# Side-chain swaps in a nanobody against an AIG2-like protein

A helix-borne tyrosine, offering both an aromatic face and a hydroxyl group, was the most distinctive residue of the site examined here. The target was a gamma-glutamylcyclotransferase AIG2-like domain-containing protein from Actinomycetes, and the binder was a 118-residue nanobody. No design was made or assayed, so all structures and binding effects are predictions.

Target sequence: MSELLFSYGTLRQSGVQQALFGRAVPTVADVLPGYRVDVVVITDPEVIAQSGSDRHPILRRGADGDAVDGACLELTPDELAAADAYEVDDYVRVAVTLGSGRNAWVYVAGEDAA

Starting nanobody: QGQLVESGGGLVQPGGSLRLSCADAGDLSLYKLVAWYRQAPGKERELVARIVRESNILYADFVKGRFTISRDNAKSTLYLQMNSLKPEDTAMYYCARWGGPPTGPEYWGQGTRVTVSA

The two are predicted to dock like this:
Amino acid sequence: MSELLFSYGTLRQSGVQQALFGRAVPTVADVLPGYRVDVVVITDPEVIAQSGSDRHPILRRGADGDAVDGACLELTPDELAAADAYEVDDYVRVAVTLGSGRNAWVYVAGEDAA
Amino acid sequence: QGQLVESGGGLVQPGGSLRLSCADAGDLSLYKLVAWYRQAPGKERELVARIVRESNILYADFVKGRFTISRDNAKSTLYLQMNSLKPEDTAMYYCARWGGPPTGPEYWGQGTRVTVSA
Repeated sequence: MSELLFSYGTLRQSGVQQALFGRAVPTVADVLPGYRVDVVVITDPEVIAQSGSDRHPILRRGADGDAVDGACLELTPDELAAADAYEVDDYVRVAVTLGSGRNAWVYVAGEDAA
Repeated sequence: QGQLVESGGGLVQPGGSLRLSCADAGDLSLYKLVAWYRQAPGKERELVARIVRESNILYADFVKGRFTISRDNAKSTLYLQMNSLKPEDTAMYYCARWGGPPTGPEYWGQGTRVTVSA
């Protein structure tokens, strides 16, 4: 049985999908209402030097009029577990209803999981 | 500034074993997704195995239990233990890494050659 994951980030990229899942995963555009993308500023100089950026987008609850564009991926349970391992330290996975009416998983900041 | 250096390749007879190493001059523990790929002459580069963090592992179907990927973050090194080698495993083997969201683009080593021949 497949699982639906909404992504606003790198999981949409074919190179990441090939390395992580062993296949390209078709994406279908959708919208996540009630959320916004914020930027977390990274302060660890070693991380900044390695990444070339002090900024990290993160999905947070927003106002009722906010929405985030993204895409859905249909993943097997094993593929979803790989996505969890890829995302987990900074995010938790929660269930949401998308603008299309579809139910999906999304990764959000840990403080927004409750 | 990270640099990946593969080693451990060589000439081996069918049925033999090799252990490939990929040393990251930086700090491999900063990279969540690390992988071994291979490319035979005239073919496209293909995934052999990858590990996410320390435990989520995927092997290509052709591996069929013969290879084992592992990482040792204390030594900043990724390994591929290759057993029961076959002539069709002959290829240049590359390691690659992907960081988390704020990290730079994917990075590849220069490769180590594996030749399986009588």

Numbering ran sequentially along each chain, without an antibody scheme. Initially, the binder's CDR1 and CDR2 loops met that tyrosine, Tyr86, along with target residues including Ala19, Leu20 and Gln50, while CDR3 touched target Ala19 and His56. Each step was compared with the best design up to that point, called the working design.

## Loop contacts across the site

In step 1, L58K with P102R was predicted to be highly unfavorable for binding. Binder Leu58 in CDR2 had rested on target Phe21, and Pro102 in CDR3 on target His56. The variant could not be placed reliably. Putting charges into these packing contacts may have been costly, but neither swap was isolated.

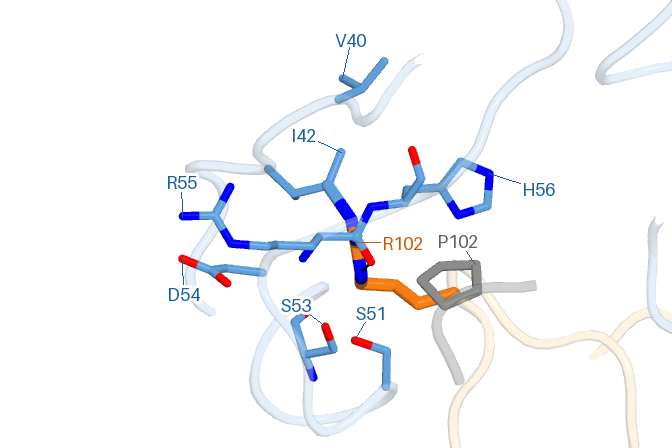
P102R near target Ser51, Ser53 and His56, with the old side chain gray, the new one orange and target residues blue. Dashes in these pictures mark polar contacts in a single prediction; the description keeps to bonds found in a majority of the models.

In step 2, the L33Q variant's affinity was estimated to be far lower than the working design's. Leu33 in CDR1 had nestled against target Ala19, Leu20 and Tyr86, and no dependable pose emerged with glutamine. A polar amide probably suited this largely hydrophobic patch poorly.

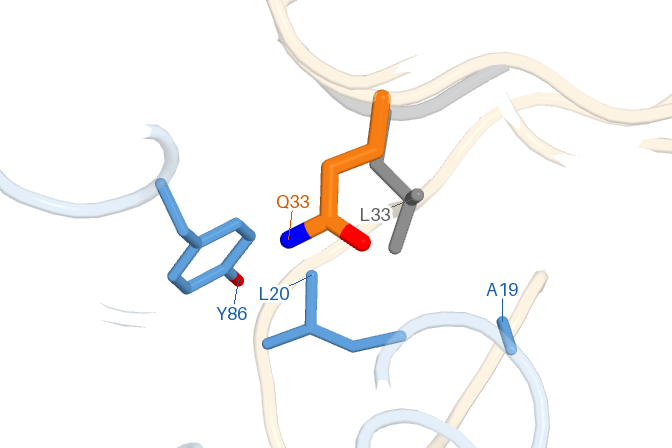
L33Q laid onto the earlier design's pose, beside target Ala19, Leu20 and Tyr86.

In step 3, L30Y was predicted to roughly preserve affinity. In CDR1, tyrosine kept leucine's contact with target Gln50, hydrogen-bonded to it through the binder backbone, and added packing and a hydrogen bond with target Glu46. The extra contacts brought no evident gain, and the starting design stayed.

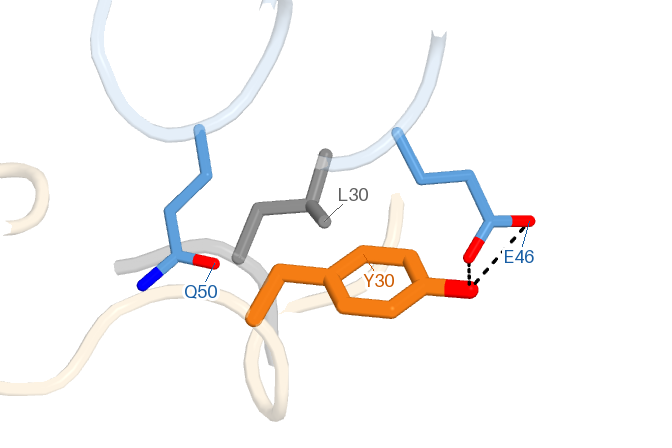
L30Y with target Glu46 and Gln50.

## CDR3 and the start of CDR2

In step 4, the P105T variant probably bound much more strongly, as modelled. Neither residue at this CDR3 position touched the target consistently. Elsewhere, binder Gly100 gained a backbone-to-backbone hydrogen bond with target Gln50, while binder Pro102 and Val52 reached target Ser53 and Leu20, respectively. Removing proline's ring may have freed the loop to settle better. P105T entered the working design.

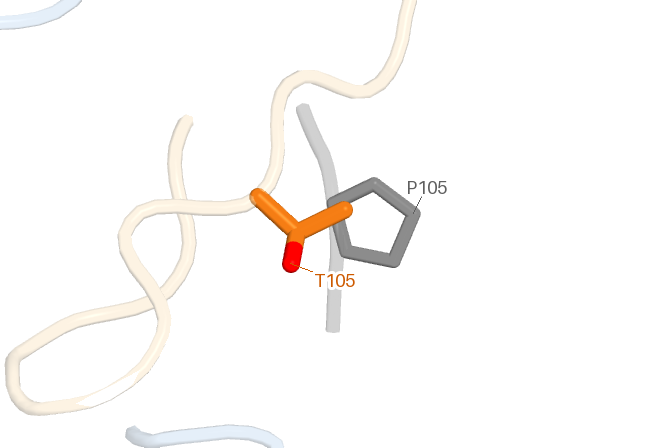
P105T, with no target residue near enough to be drawn.

In step 5, the modelled complex carrying R50T appeared far less stable. Binder Arg50 in CDR2 had hydrogen-bonded to the backbone of target Ala19 and Leu20, whereas threonine reached only Ala19. CDR3 also lost contacts with target Gln50, Ser53 and Tyr86. Threonine was presumably too short to replace arginine's far-reaching guanidinium group.

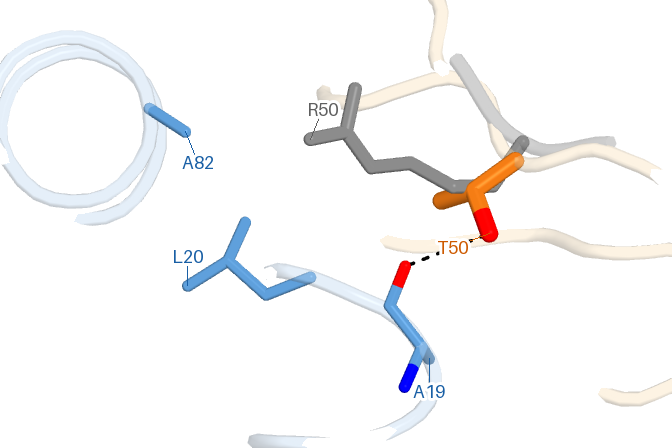
R50T with target Ala19, Leu20 and Ala82.

## The CDR3 tip, with CDR1 and CDR2

In step 6, P102H with T103W was computed to be unfavorable for binding. Binder Pro102 had lain against target Ser53, His56 and Pro57, while histidine met Tyr8, Pro57 and Tyr91. Tryptophan leaned on target Ser51 and His56 but lacked threonine's hydrogen bonds to target Gln13 and Ser51. The loop's backbone bonds also shifted, suggesting that the bulkier pair displaced it.

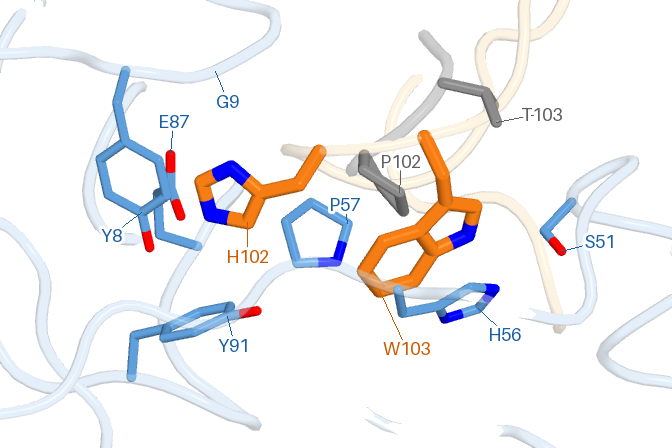
P102H and T103W among target Tyr8, Ser51, His56, Pro57 and Tyr91.

In step 7, K32Y with P102S was predicted to leave affinity about unchanged, and was not kept. Lys32 in CDR1 had touched target Tyr86 and hydrogen-bonded to its backbone, whereas tyrosine only grazed Tyr86 and Asp89. The serine hydrogen-bonded to target His56 and Tyr91, so gains and losses may have cancelled.

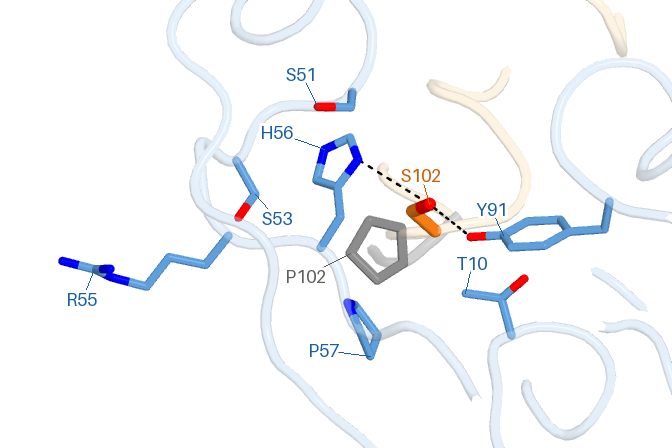
P102S near target Ser53, His56, Pro57 and Tyr91.

In step 8, the variant with L30M and R50V was expected to bind much less strongly. Binder Leu30 had contacted target Glu46 and Gln50, and binder Arg50 the backbone of target Ala19 and Leu20. The variant's placement was uncertain. Step 5 made loss of the arginine the likelier cause.

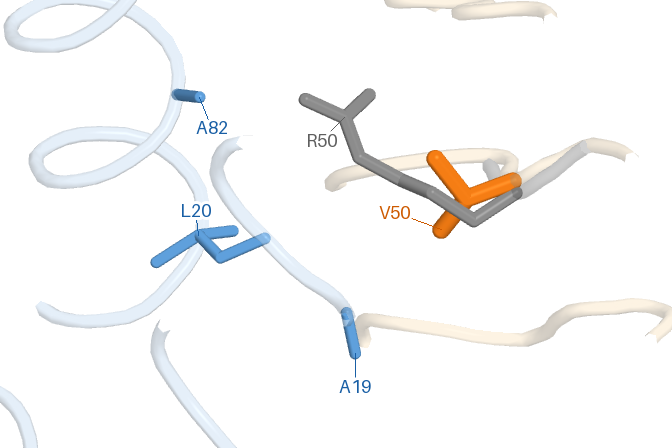
R50V laid onto the earlier design's pose, with target Ala19, Leu20 and Ala82.

In step 9, the computed complex carrying P102R and T103V appeared about as stable as the working design's, and neither swap was retained. Arginine formed a salt bridge with target Glu87, hydrogen-bonded to Tyr8 and lay along Pro57 and Tyr91. Valine touched target Ser51, Ser53 and His56 without threonine's hydrogen bonds. Arginine's acceptance here cast suspicion on L58K in step 1, although the backgrounds differed.

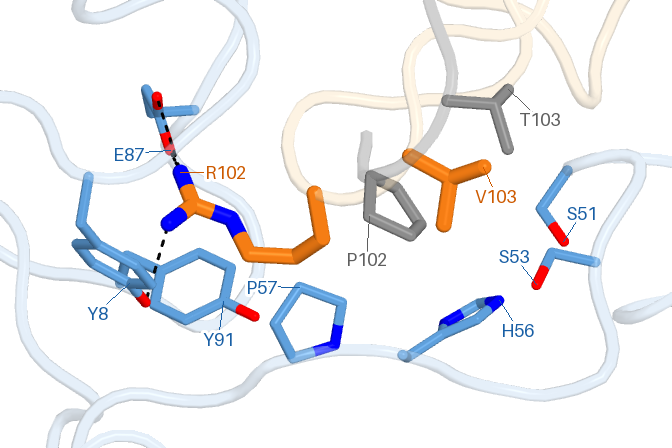
P102R and T103V among target Tyr8, Ser51, His56, Glu87 and Tyr91.

## Contacts with the target helices

In step 10, L33F with N56W was predicted to be strongly unfavorable for binding. Binder Leu33 had sat against target Ala19, Leu20 and Tyr86, and Asn56 in CDR2 against target Ala82. No trustworthy arrangement was found for the variant. Either large ring could have crowded these helices.

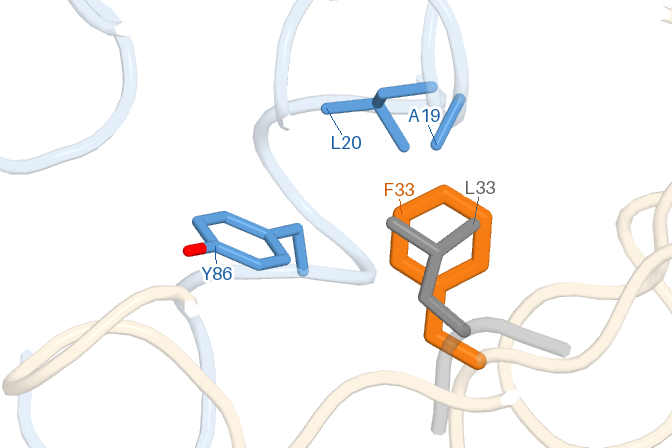
L33F with target Ala19, Leu20 and Tyr86.

In step 11, the L30G variant's affinity was estimated to be close to that of the working design, which remained in place. Glycine gave up leucine's packing with target Glu46 and merely brushed Gln50, and CDR3 lost backbone bonds to target Gln50 and Tyr86. Together with step 3, this suggested that binder side chain 30 mattered little.

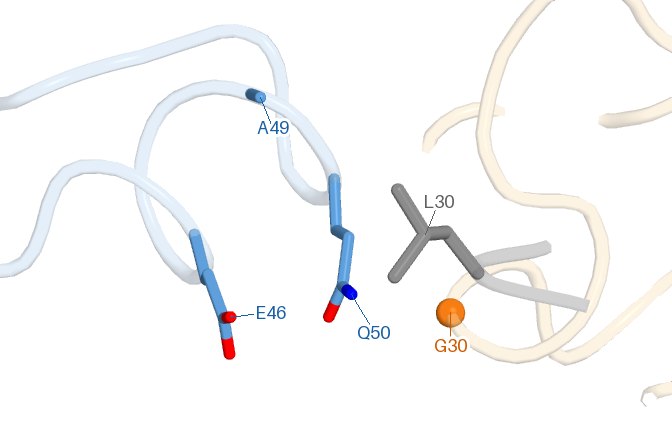
L30G beside target Glu46, Ala49 and Gln50.

In step 12, R50V alone was predicted to reduce affinity sharply. Valine's side chain could not donate arginine's hydrogen bonds to the backbone of target Ala19 and Leu20, and the binder found no convincing position. This swap was therefore probably enough to explain step 8.

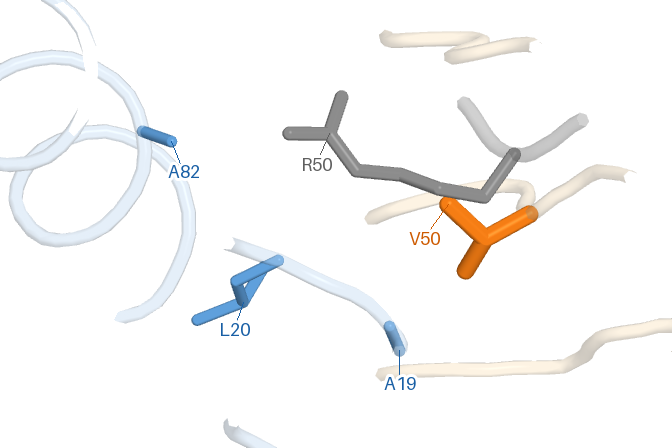
R50V with target Ala19, Leu20 and Ala82.

In step 13, the variant with R50L and G100R probably bound far less strongly, by prediction. Its pose was unresolved. Leucine, like valine, offered no side-chain donor for the target backbone at Ala19 and Leu20. Any effect of replacing binder Gly100, whose backbone had bonded to target Gln50, could not be separated.

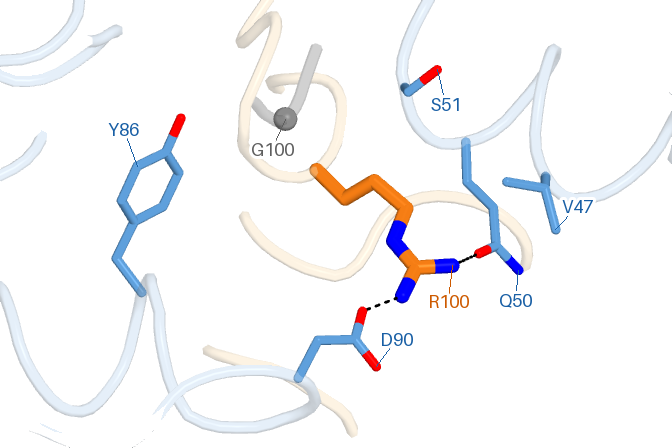
G100R near target Gln50, Ser51, Tyr86 and Asp90.

## Backbone contacts of CDR3

In step 14, the modelled complex carrying G100D appeared about as stable as the working design's. Aspartate kept the backbone bond to target Gln50, so that bond did not require glycine. CDR1 gained contacts with target Ala49 and Asp89, while some packing on target Leu20 and Gly52 disappeared. The swap was not adopted.

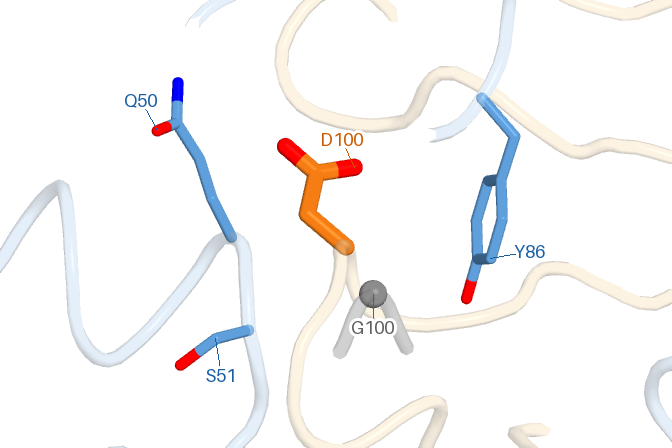
G100D with target Gln50, Ser51 and Tyr86.

In step 15, T103V was computed to be roughly neutral for binding, and was also left out. The binder backbone still bonded to target Gln13, but threonine's hydrogen bond to target Ser51 and its packing on Gly52 were gone. The hydroxyl thus seemed dispensable.

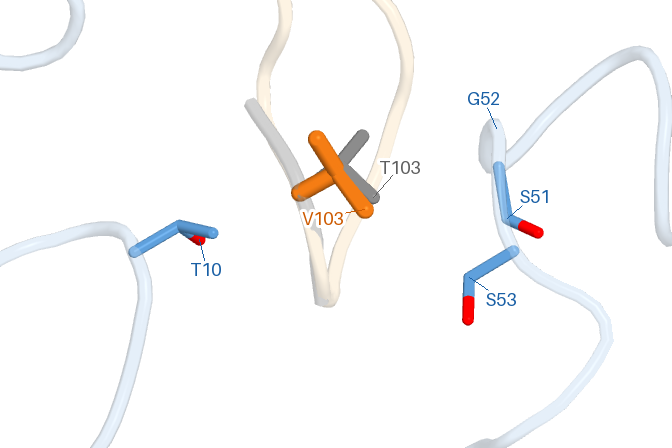
T103V near target Thr10, Ser51, Gly52 and Ser53.

## Around target Ala85, Asp89 and Asp90

In step 16, the affinity of the variant with R53G and P102R was estimated to be higher than the working design's. Arg53 in CDR2 had hydrogen-bonded to the backbone of target Ala85 and formed a salt bridge with Asp89, whereas glycine only skimmed Ala85. Binder Arg102 kept proline's contact with target His56, hydrogen-bonded to Tyr91 and formed a salt bridge with Asp90. Its charge plausibly suited this acidic stretch, but step 9 had brought no gain with the same arginine, and neither swap could be credited alone. Both were carried forward.

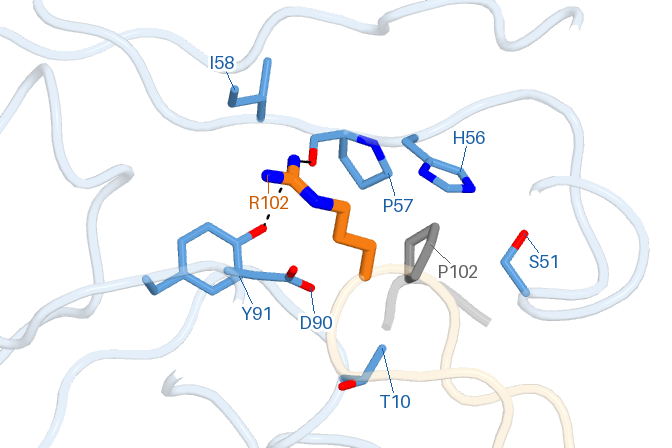
P102R among target His56, Pro57, Asp90 and Tyr91.

In step 17, G53W with N56L was predicted to reduce affinity. Tryptophan covered target Ala85, Val88 and Asp89, and leucine pressed on target Ala82, where their predecessors had made only glancing contact. However, binder Arg50 and Val52 lost packing on target Ala19 and Ala82, respectively. The added bulk may have nudged CDR2 out of place.

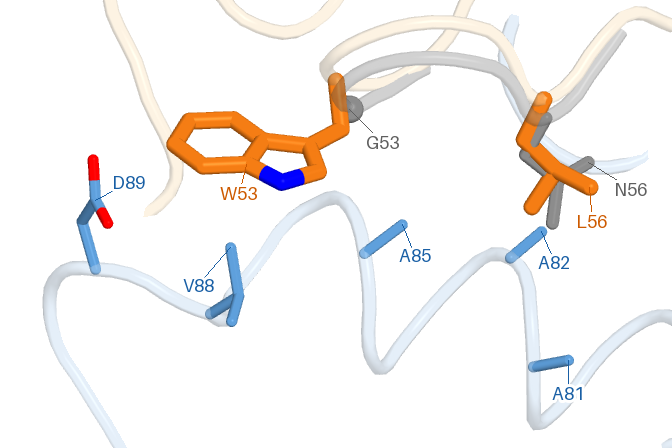
G53W and N56L with target Ala82, Ala85, Val88 and Asp89.

## The interface as a whole

The best design came from step 16 and carried R53G, P102R and P105T. It was predicted to bind far better than the start, with moderate confidence in the modelled interface.

Final nanobody: QGQLVESGGGLVQPGGSLRLSCADAGDLSLYKLVAWYRQAPGKERELVARIVGESNILYADFVKGRFTISRDNAKSTLYLQMNSLKPEDTAMYYCARWGGPRTGTEYWGQGTRVTVSA

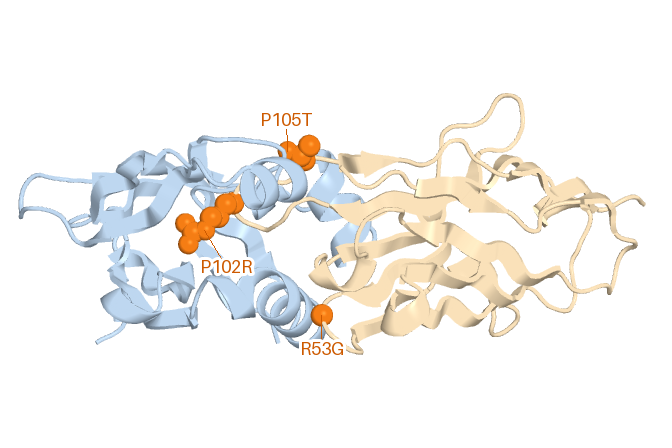
The whole final complex, with the target pale blue, the binder pale orange and side chains differing from the start as orange spheres.

The predictions most clearly favored a long hydrogen-bond donor, arginine, at binder position 50 for the backbone of target Ala19 and Leu20, and hydrophobic leucine at position 33 against those residues and Tyr86. Binder Val52, Leu58 and Trp98 supplied nearby nonpolar packing, though none was tested alone.

In CDR3, they favored threonine over proline at position 105; in the final model it hydrogen-bonded to the backbone of target Ser51. Arginine at binder position 102, facing target Asp90 and Tyr91, was favored together with glycine at 53. Binder positions 30, 100 and 103 tolerated the single swaps tried. The predictions argued against short or nonpolar replacements for binder Arg50, a polar residue at 33, paired bulky swaps at 33 and 56, 53 and 56, or 102 and 103, and, less certainly, a charge at 58.